# Designing a minibinder for a bacterial DUF1499 domain-containing protein

Target sequence: MGWLAGKRPTDLGVRGGRLKPAPSTPNAVHSQVKGGVHAIEPFGYRASRHDAMEAIAQIVAGMKGARIVARSDDYLYAEFETAWLGFVDDVEFYAPPETKVVHVRSASRLGHSDLGVNRRRVEAIRARFSERGL

Starting binder: QKHPDLSEVAQELIELLAIFVFKGLSPEERRRYRSPFKEVVKEHGITEKEIEKAIKEAVKEYGIDDKTLKELIKVAKEFFKALR

Predicted complex (target, then binder):
Amino acid sequence: MGWLAGKRPTDLGVRGGRLKPAPSTPNAVHSQVKGGVHAIEPFGYRASRHDAMEAIAQIVAGMKGARIVARSDDYLYAEFETAWLGFVDDVEFYAPPETKVVHVRSASRLGHSDLGVNRRRVEAIRARFSERGL
Amino acid sequence: QKHPDLSEVAQELIELLAIFVFKGLSPEERRRYRSPFKEVVKEHGITEKEIEKAIKEAVKEYGIDDKTLKELIKVAKEFFKALR
Repeated sequence: MGWLAGKRPTDLGVRGGRLKPAPSTPNAVHSQVKGGVHAIEPFGYRASRHDAMEAIAQIVAGMKGARIVARSDDYLYAEFETAWLGFVDDVEFYAPPETKVVHVRSASRLGHSDLGVNRRRVEAIRARFSERGL
Repeated sequence: QKHPDLSEVAQELIELLAIFVFKGLSPEERRRYRSPFKEVVKEHGITEKEIEKAIKEAVKEYGIDDKTLKELIKVAKEFFKALR
């Protein structure tokens, strides 16, 4: 267990087509937020939703410190634990039907500022996702 | 070349310092968090100067204001003083 892991949230998931709102602190990114420090682009795809979600699962499973916690046809939740102090970020992906986008929320469990870690993680995943040509 | 990017270790240490600046921590939490800071710093030979440089780079990159920068450096100096 990481020294700074915190407690796993019990209120993650999708409700009314939306991921949990962004926190007030600058330690998260969220693709369903318009503008501001939390805003980030969703992942666009042209293939099937299944292929898009499978690719994300494979990418995440291969990333340092990642652990997939929950997965369904349209949703994936993973924890990312940092190497030295054991901070945990909670990362969620949601693919609404017929939108051809995968929304993402990546948020630090503890702290105030993540120093851009959540944004960099999402962009690294996006880069690998884009290489798949989906 | 020693730190061509913000190292993972330095970044995690700065995240911990940010907790001290922005959260009200109990005395138990302060003792709990100080120990891992101290261990990581000693294990990797990280200097106060390197942390201060990394703080300045992170603040500039992520648009954190001058007040926050000063507080982060102040807390870093307090932690390094406690190591001596």

All structures and binding changes here are computed predictions, not measurements.

## Contacts along the binder's helices

Q: Binder Phe22 rests on target His112, while binder Tyr62 touches target Gly116 and hydrogen-bonds to Arg120 and the Leu115 backbone. Which way do p.Phe22His and p.Tyr62His push predicted binding?

A: Upward, making this candidate the incumbent, the best design so far. His22 still meets target His112, and His62 keeps only the Leu115 interactions. Binder Glu8 loses its salt bridge to target Lys64. These contacts do not explain the gain.

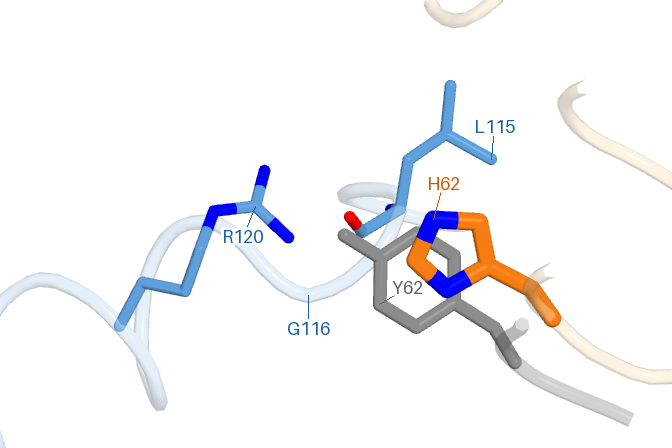
Binder p.Tyr62His, old side chain gray and new orange, with target Leu115, Gly116 and Arg120 in blue. These views use one predicted model apiece and draw its polar contacts as dashes; the text goes by what most predictions agree on, which may be fewer bonds.

Q: Binder Glu39 lies against target Trp3. How would p.Glu39Val fare?

A: Likely on par with the incumbent, which stays. Valine also touches Trp3, and binder Glu8 regains its salt bridge. Position 39 apparently needs no charge.

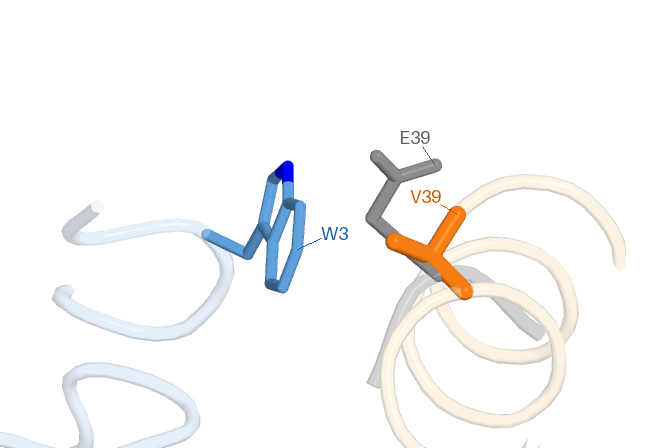
Binder p.Glu39Val beside target Trp3.

Q: Binder Glu12 hydrogen-bonds to target Thr82 and the backbone of Ala83, Trp84 and Leu85; binder Tyr33 touches target Leu4. Are p.Glu12Arg and p.Tyr33Met expected to increase affinity?

A: No; a large decrease is expected, and the binder cannot be placed reliably. Arginine cannot accept hydrogen bonds as a carboxylate does, a plausible cause, though neither mutation is tested alone.

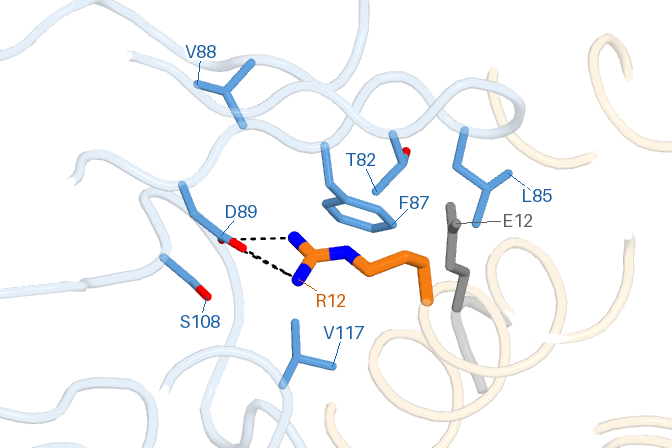
Binder p.Glu12Arg near target Thr82, Leu85 and Phe87.

Q: Binder Ile19 meets target Phe87 and Gly111. Where does p.Ile19Met move predicted binding?

A: Upward, and the mutation is kept. Methionine preserves both contacts and adds target Leu4, probably because its flexible, unbranched chain reaches farther.

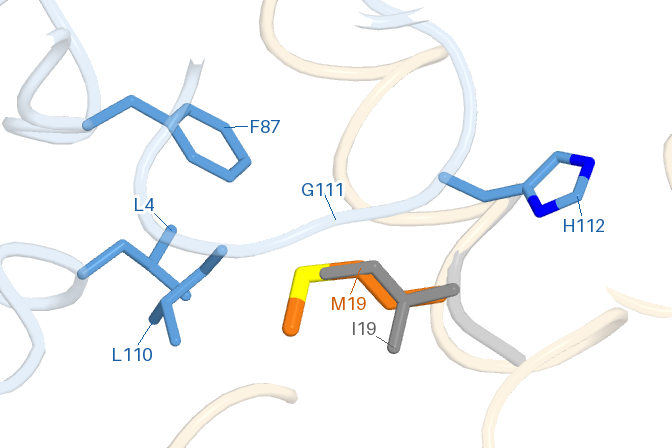
Binder p.Ile19Met with target Leu4, Phe87 and Gly111.

Q: Binder Glu15 touches target Phe87, Asp114 and Leu115, and binder Pro36 sits against target Trp3. How would a candidate with p.Glu15Tyr and p.Pro36Gly compare?

A: Likely far worse than the incumbent, with no trustworthy bound structure. A rigid ring may crowd position 15, or glycine may loosen the binder's second helix.

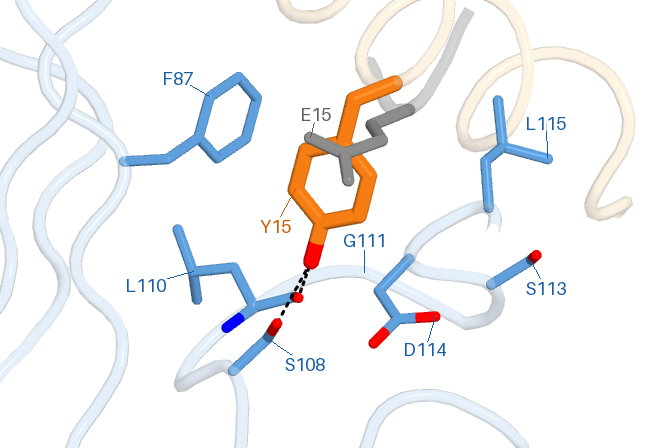
Binder p.Glu15Tyr among target Phe87, Asp114 and Leu115.

Q: Is p.Pro36Leu, replacing that same proline against target Trp3, expected to raise affinity?

A: No; a decrease is expected. Leucine reaches target Trp3, Leu4 and Leu85, but binder Glu39 loses Trp3. The added bulk may disturb how the second helix sits.

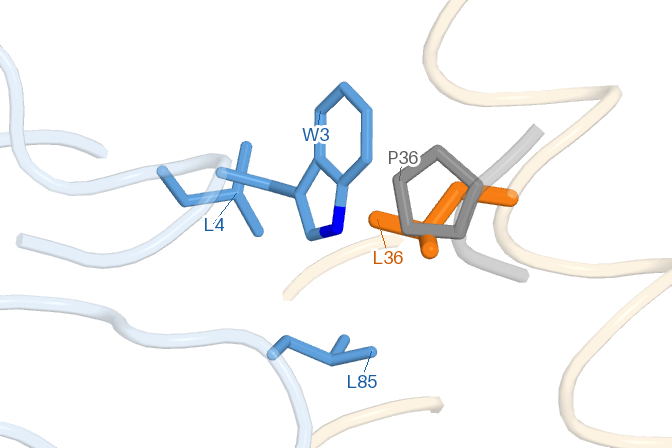
Binder p.Pro36Leu with target Trp3, Leu4 and Leu85.

## Around target Leu85 and Leu115

Q: Binder Val40 contacts target Leu85, and binder His62 hydrogen-bonds to the target's Leu115 backbone. In which direction do p.Val40Tyr and p.His62Ile push modelled binding?

A: Sharply downward, leaving the binder's placement uncertain. Isoleucine's side chain cannot hydrogen-bond, and tyrosine may be too large at position 40; either could be responsible.

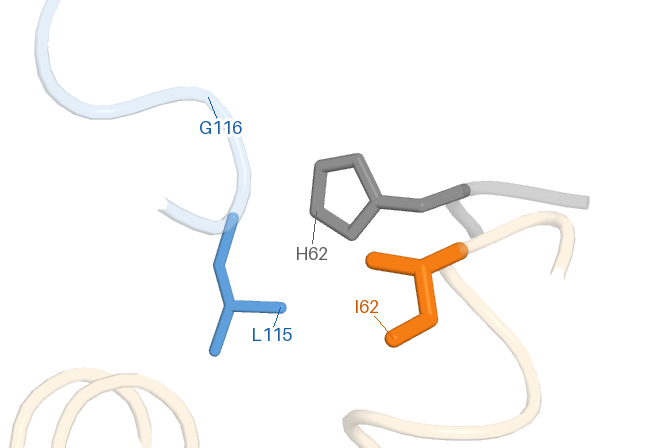
Binder p.His62Ile, laid onto the earlier design's pose, near target Leu115 and Gly116.

Q: Binder Leu13 touches target Leu85, and binder Glu39 touches target Trp3. How would the binder fare with p.Leu13Met and p.Glu39Asn?

A: Likely worse. Met13 keeps Leu85, but Asn39 only grazes Trp3. Binder Gln11 loses its hydrogen bond to target Leu115, and binder Glu15 its contact there. These losses may outweigh new packing elsewhere on target Phe87 and Leu4.

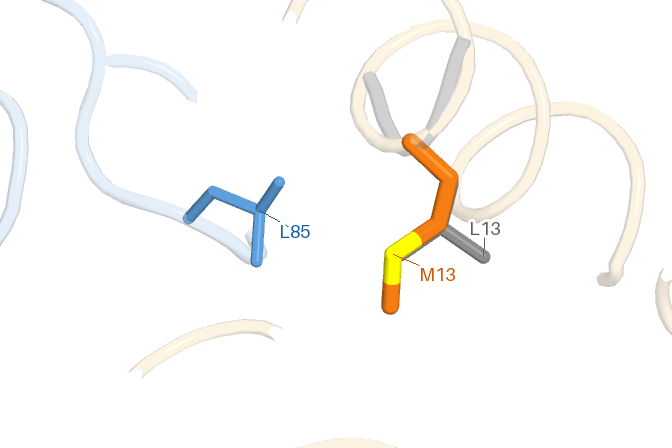
Binder p.Leu13Met beside target Leu85.

Q: Binder Gln11 hydrogen-bonds to target Arg120 and the Leu115 backbone; binder Met19 spans target Leu4, Phe87 and Gly111. Should p.Gln11Trp and p.Met19Tyr increase affinity?

A: No; a steep fall is predicted, and no dependable complex emerges. Bulky rings may not fit where slender, flexible chains sit, though the two effects cannot be separated.

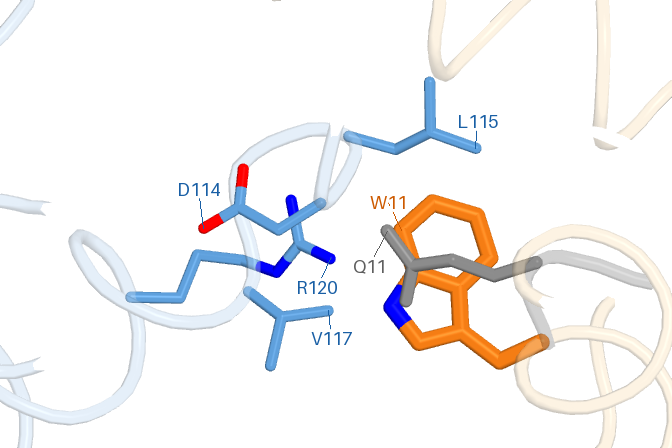
Binder p.Gln11Trp near target Leu115, Val117 and Arg120.

## Around target Trp3, Leu4 and Phe87

Q: Binder Tyr33 leans on target Leu4. Which way does p.Tyr33Asn send predicted binding?

A: Far downward. Asparagine scarcely reaches Leu4, suggesting that a short polar group cannot replace the ring's broad packing surface.

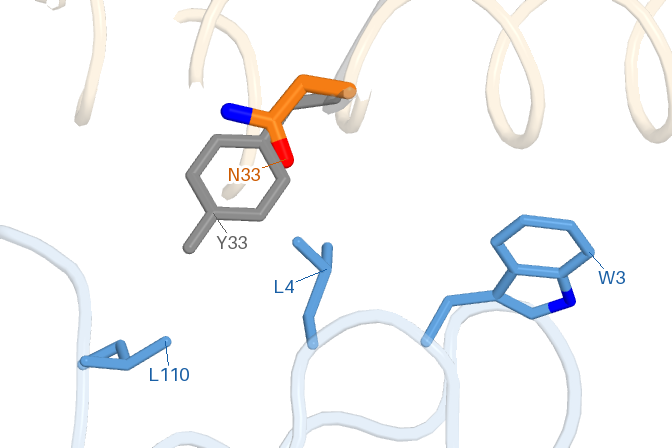
Binder p.Tyr33Asn with target Trp3, Leu4 and Leu110.

Q: Binder Glu15 lies among target Phe87, Asp114 and Leu115. How would p.Glu15Met fare?

A: Likely better, and it becomes the incumbent. Methionine keeps these neighbors, although binder Gln11 loses its hydrogen bond to Leu115. An uncharged, flexible chain probably suits the hydrophobic surroundings and avoids repulsion from Asp114.

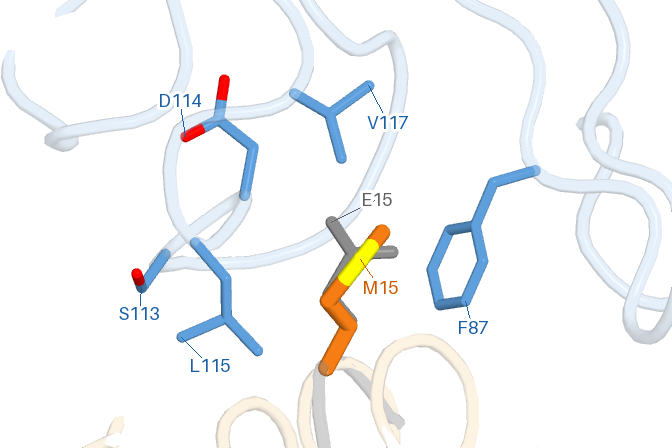
Binder p.Glu15Met among target Phe87, Asp114 and Leu115.

Q: Binder Tyr33 meets target Leu4, while binder Val40 meets target Trp3 and Leu85. Are p.Tyr33Arg and p.Val40Ala expected to strengthen binding?

A: No; much weaker binding is expected. Arg33 finds no lasting partner, Ala40 only brushes Leu85, and binder Met19 loses Leu4. The hydrophobic patch seems to be left poorly covered.

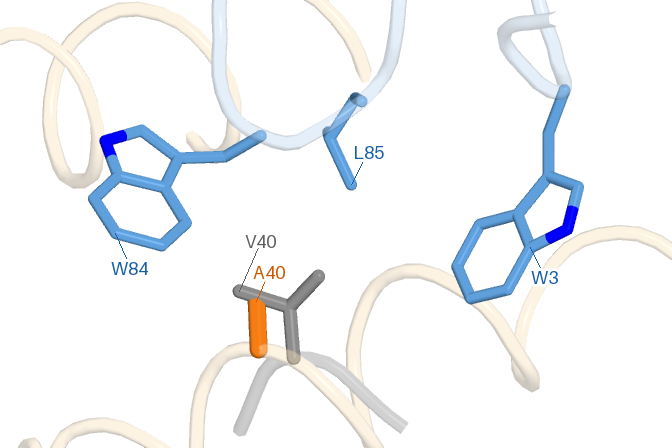
Binder p.Val40Ala with target Trp3, Trp84 and Leu85.

Q: Binder Leu16 rests against target Leu85. Where does p.Leu16Val push computed binding?

A: Nowhere much, so the incumbent stays. Valine touches target Phe87 instead, binder Met19 loses target Leu4, and binder Glu8 regains target Lys64. The changes may cancel out.

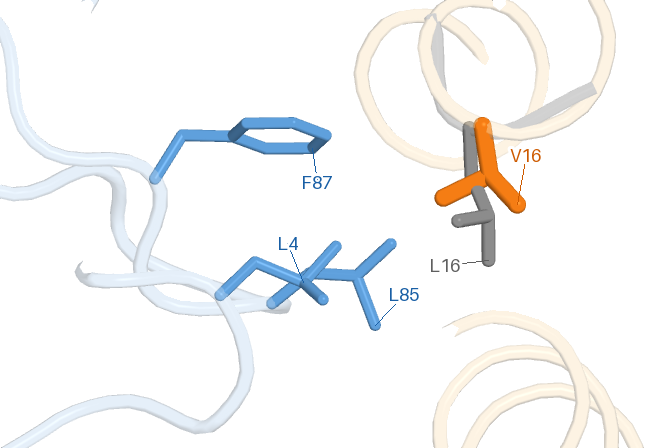
Binder p.Leu16Val near target Leu4, Leu85 and Phe87.

Q: Binder Pro36 abuts target Trp3. How would a candidate carrying p.Pro36Met do?

A: Likely worse. Met36 touches target Trp3 and Leu4, but binder Met19 loses Leu4 and binder Lys23 loses target Gly111. Like leucine, it seems to gain contacts at other residues' expense.

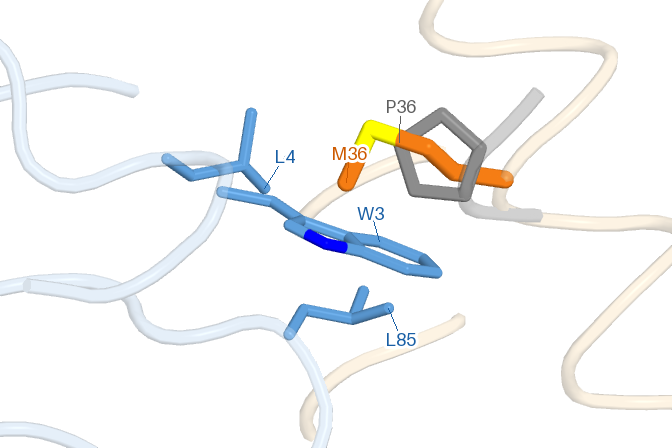
Binder p.Pro36Met with target Trp3, Leu4 and Leu85.

## The target's His112 to Leu115 loop and Trp3 patch

Q: Binder Ala18 hardly reaches target His112, and binder Glu39 contacts target Trp3. Are p.Ala18Leu and p.Glu39Val expected to increase affinity?

A: Yes, an increase is expected, and both are carried forward. Leu18 settles against target Leu115, Val39 keeps Trp3, and binder Leu13 gains target Leu85. Since p.Glu39Val alone is neutral in an earlier incumbent, leucine's added hydrophobic contact is the likelier cause.

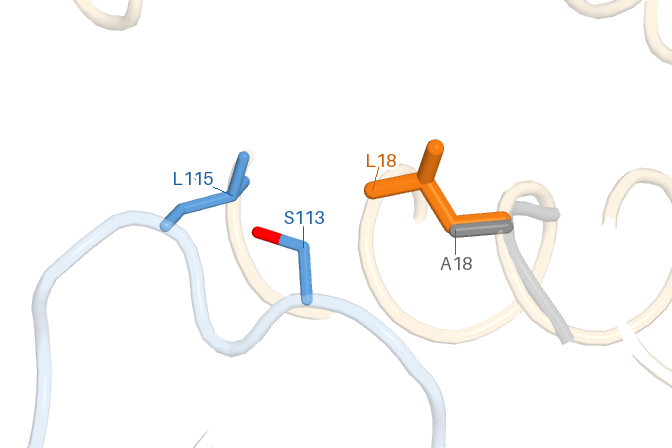
Binder p.Ala18Leu beside target Ser113 and Leu115.

Q: Binder Asp5 touches target Trp84; binder Gln11 touches target Leu115 and hydrogen-bonds to Arg120. Which way do p.Asp5Glu and p.Gln11Thr move predicted binding?

A: It stays about level, and neither is kept. Glu5 makes no stable contact, and Thr11 retains only Leu115. The lost interactions appear dispensable here.

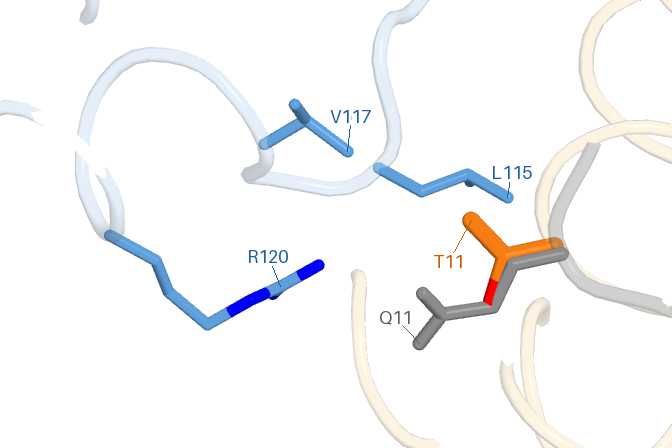
Binder p.Gln11Thr with target Leu115, Val117 and Arg120.

Q: Binder Tyr33 and Pro36 cover target Leu4 and Trp3, respectively. How would p.Tyr33Ile with p.Pro36Met fare?

A: Likely worse. Ile33 shifts to target Trp3, joined by binder Glu29 and Arg32, while Met36 takes target Leu4 and Leu85. Binder Met19 loses target Phe87. The rearranged packing probably fits less well.

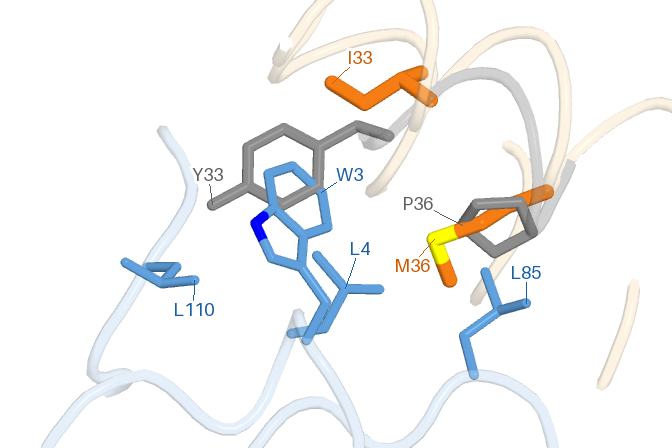
Binder p.Tyr33Ile and p.Pro36Met near target Trp3, Leu4 and Leu85.

Q: Binder Pro36 still faces target Trp3. With Leu18 and Val39 now in the binder, should p.Pro36Met alone raise affinity?

A: No; a decrease is predicted. Met36 adds target Leu4 and binder Arg32 hydrogen-bonds to the Trp3 backbone, but binder Val40 loses target Trp3 and Leu85. Again, bulk here appears to displace other contacts.

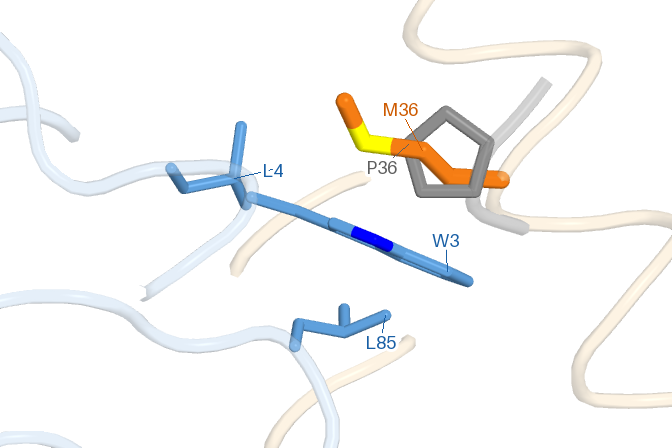
Binder p.Pro36Met beside target Trp3, Leu4 and Leu85.

Q: Binder Leu18 meets target Leu115, and binder His22 meets target His112. Where do p.Leu18Gly and p.His22Thr take modelled binding?

A: Downward. Thr22 keeps His112, but Gly18 loses hold of the target. Removing leucine's packing is a plausible cause, and glycine may also destabilize the helix, though threonine could contribute.

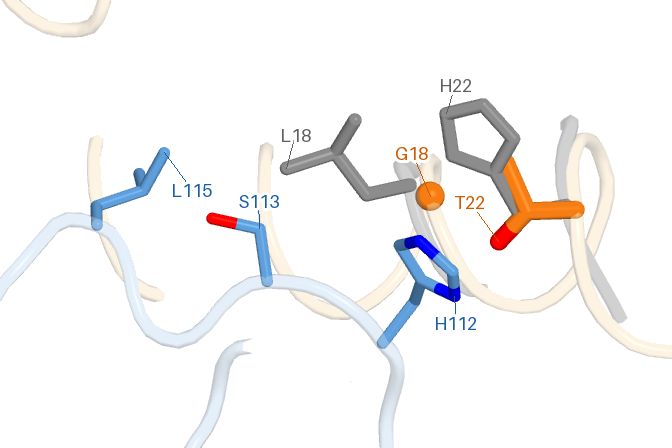
Binder p.Leu18Gly and p.His22Thr with target His112, Ser113 and Leu115.

## The whole interface

The best design carries p.Glu15Met, p.Ala18Leu, p.Ile19Met, p.Phe22His, p.Glu39Val and p.Tyr62His. It is predicted to bind far better than the start, with a confidently modelled interface.

Final binder: QKHPDLSEVAQELIMLLLMFVHKGLSPEERRRYRSPFKVVVKEHGITEKEIEKAIKEAVKEHGIDDKTLKELIKVAKEFFKALR

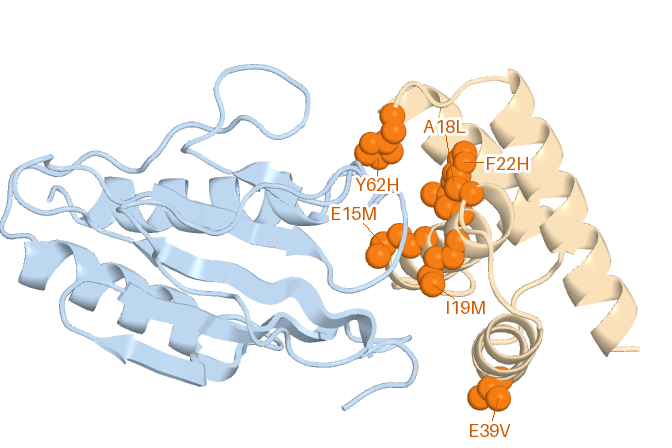
The final complex, target pale blue and binder pale orange, with side chains that differ from the start as orange spheres.

On the binder's first helix, the predictions favor a polar anchor beside a hydrophobic face. Glu12 hydrogen-bonds to the target's Thr82 to Leu85 segment, flexible Met15 and Met19 cover target Phe87, and Leu18 meets target Leu115. On the second helix, they favor aromatic Tyr33 against target Leu4, compact Pro36 against target Trp3, and probably Val40 against target Trp3 and Leu85. Binder His22 and His62 are favored as a pair, while positions 5, 11, 16 and 39 tolerate some change.

The predictions disfavor a small polar residue at binder position 33 and larger chains at 36, even when these add contacts. Paired mutations also argue, less certainly, against reversing the charge at 12, placing large rings at 11, 15, 19 or 40, and trimming the hydrophobic side chains at 18 or 40.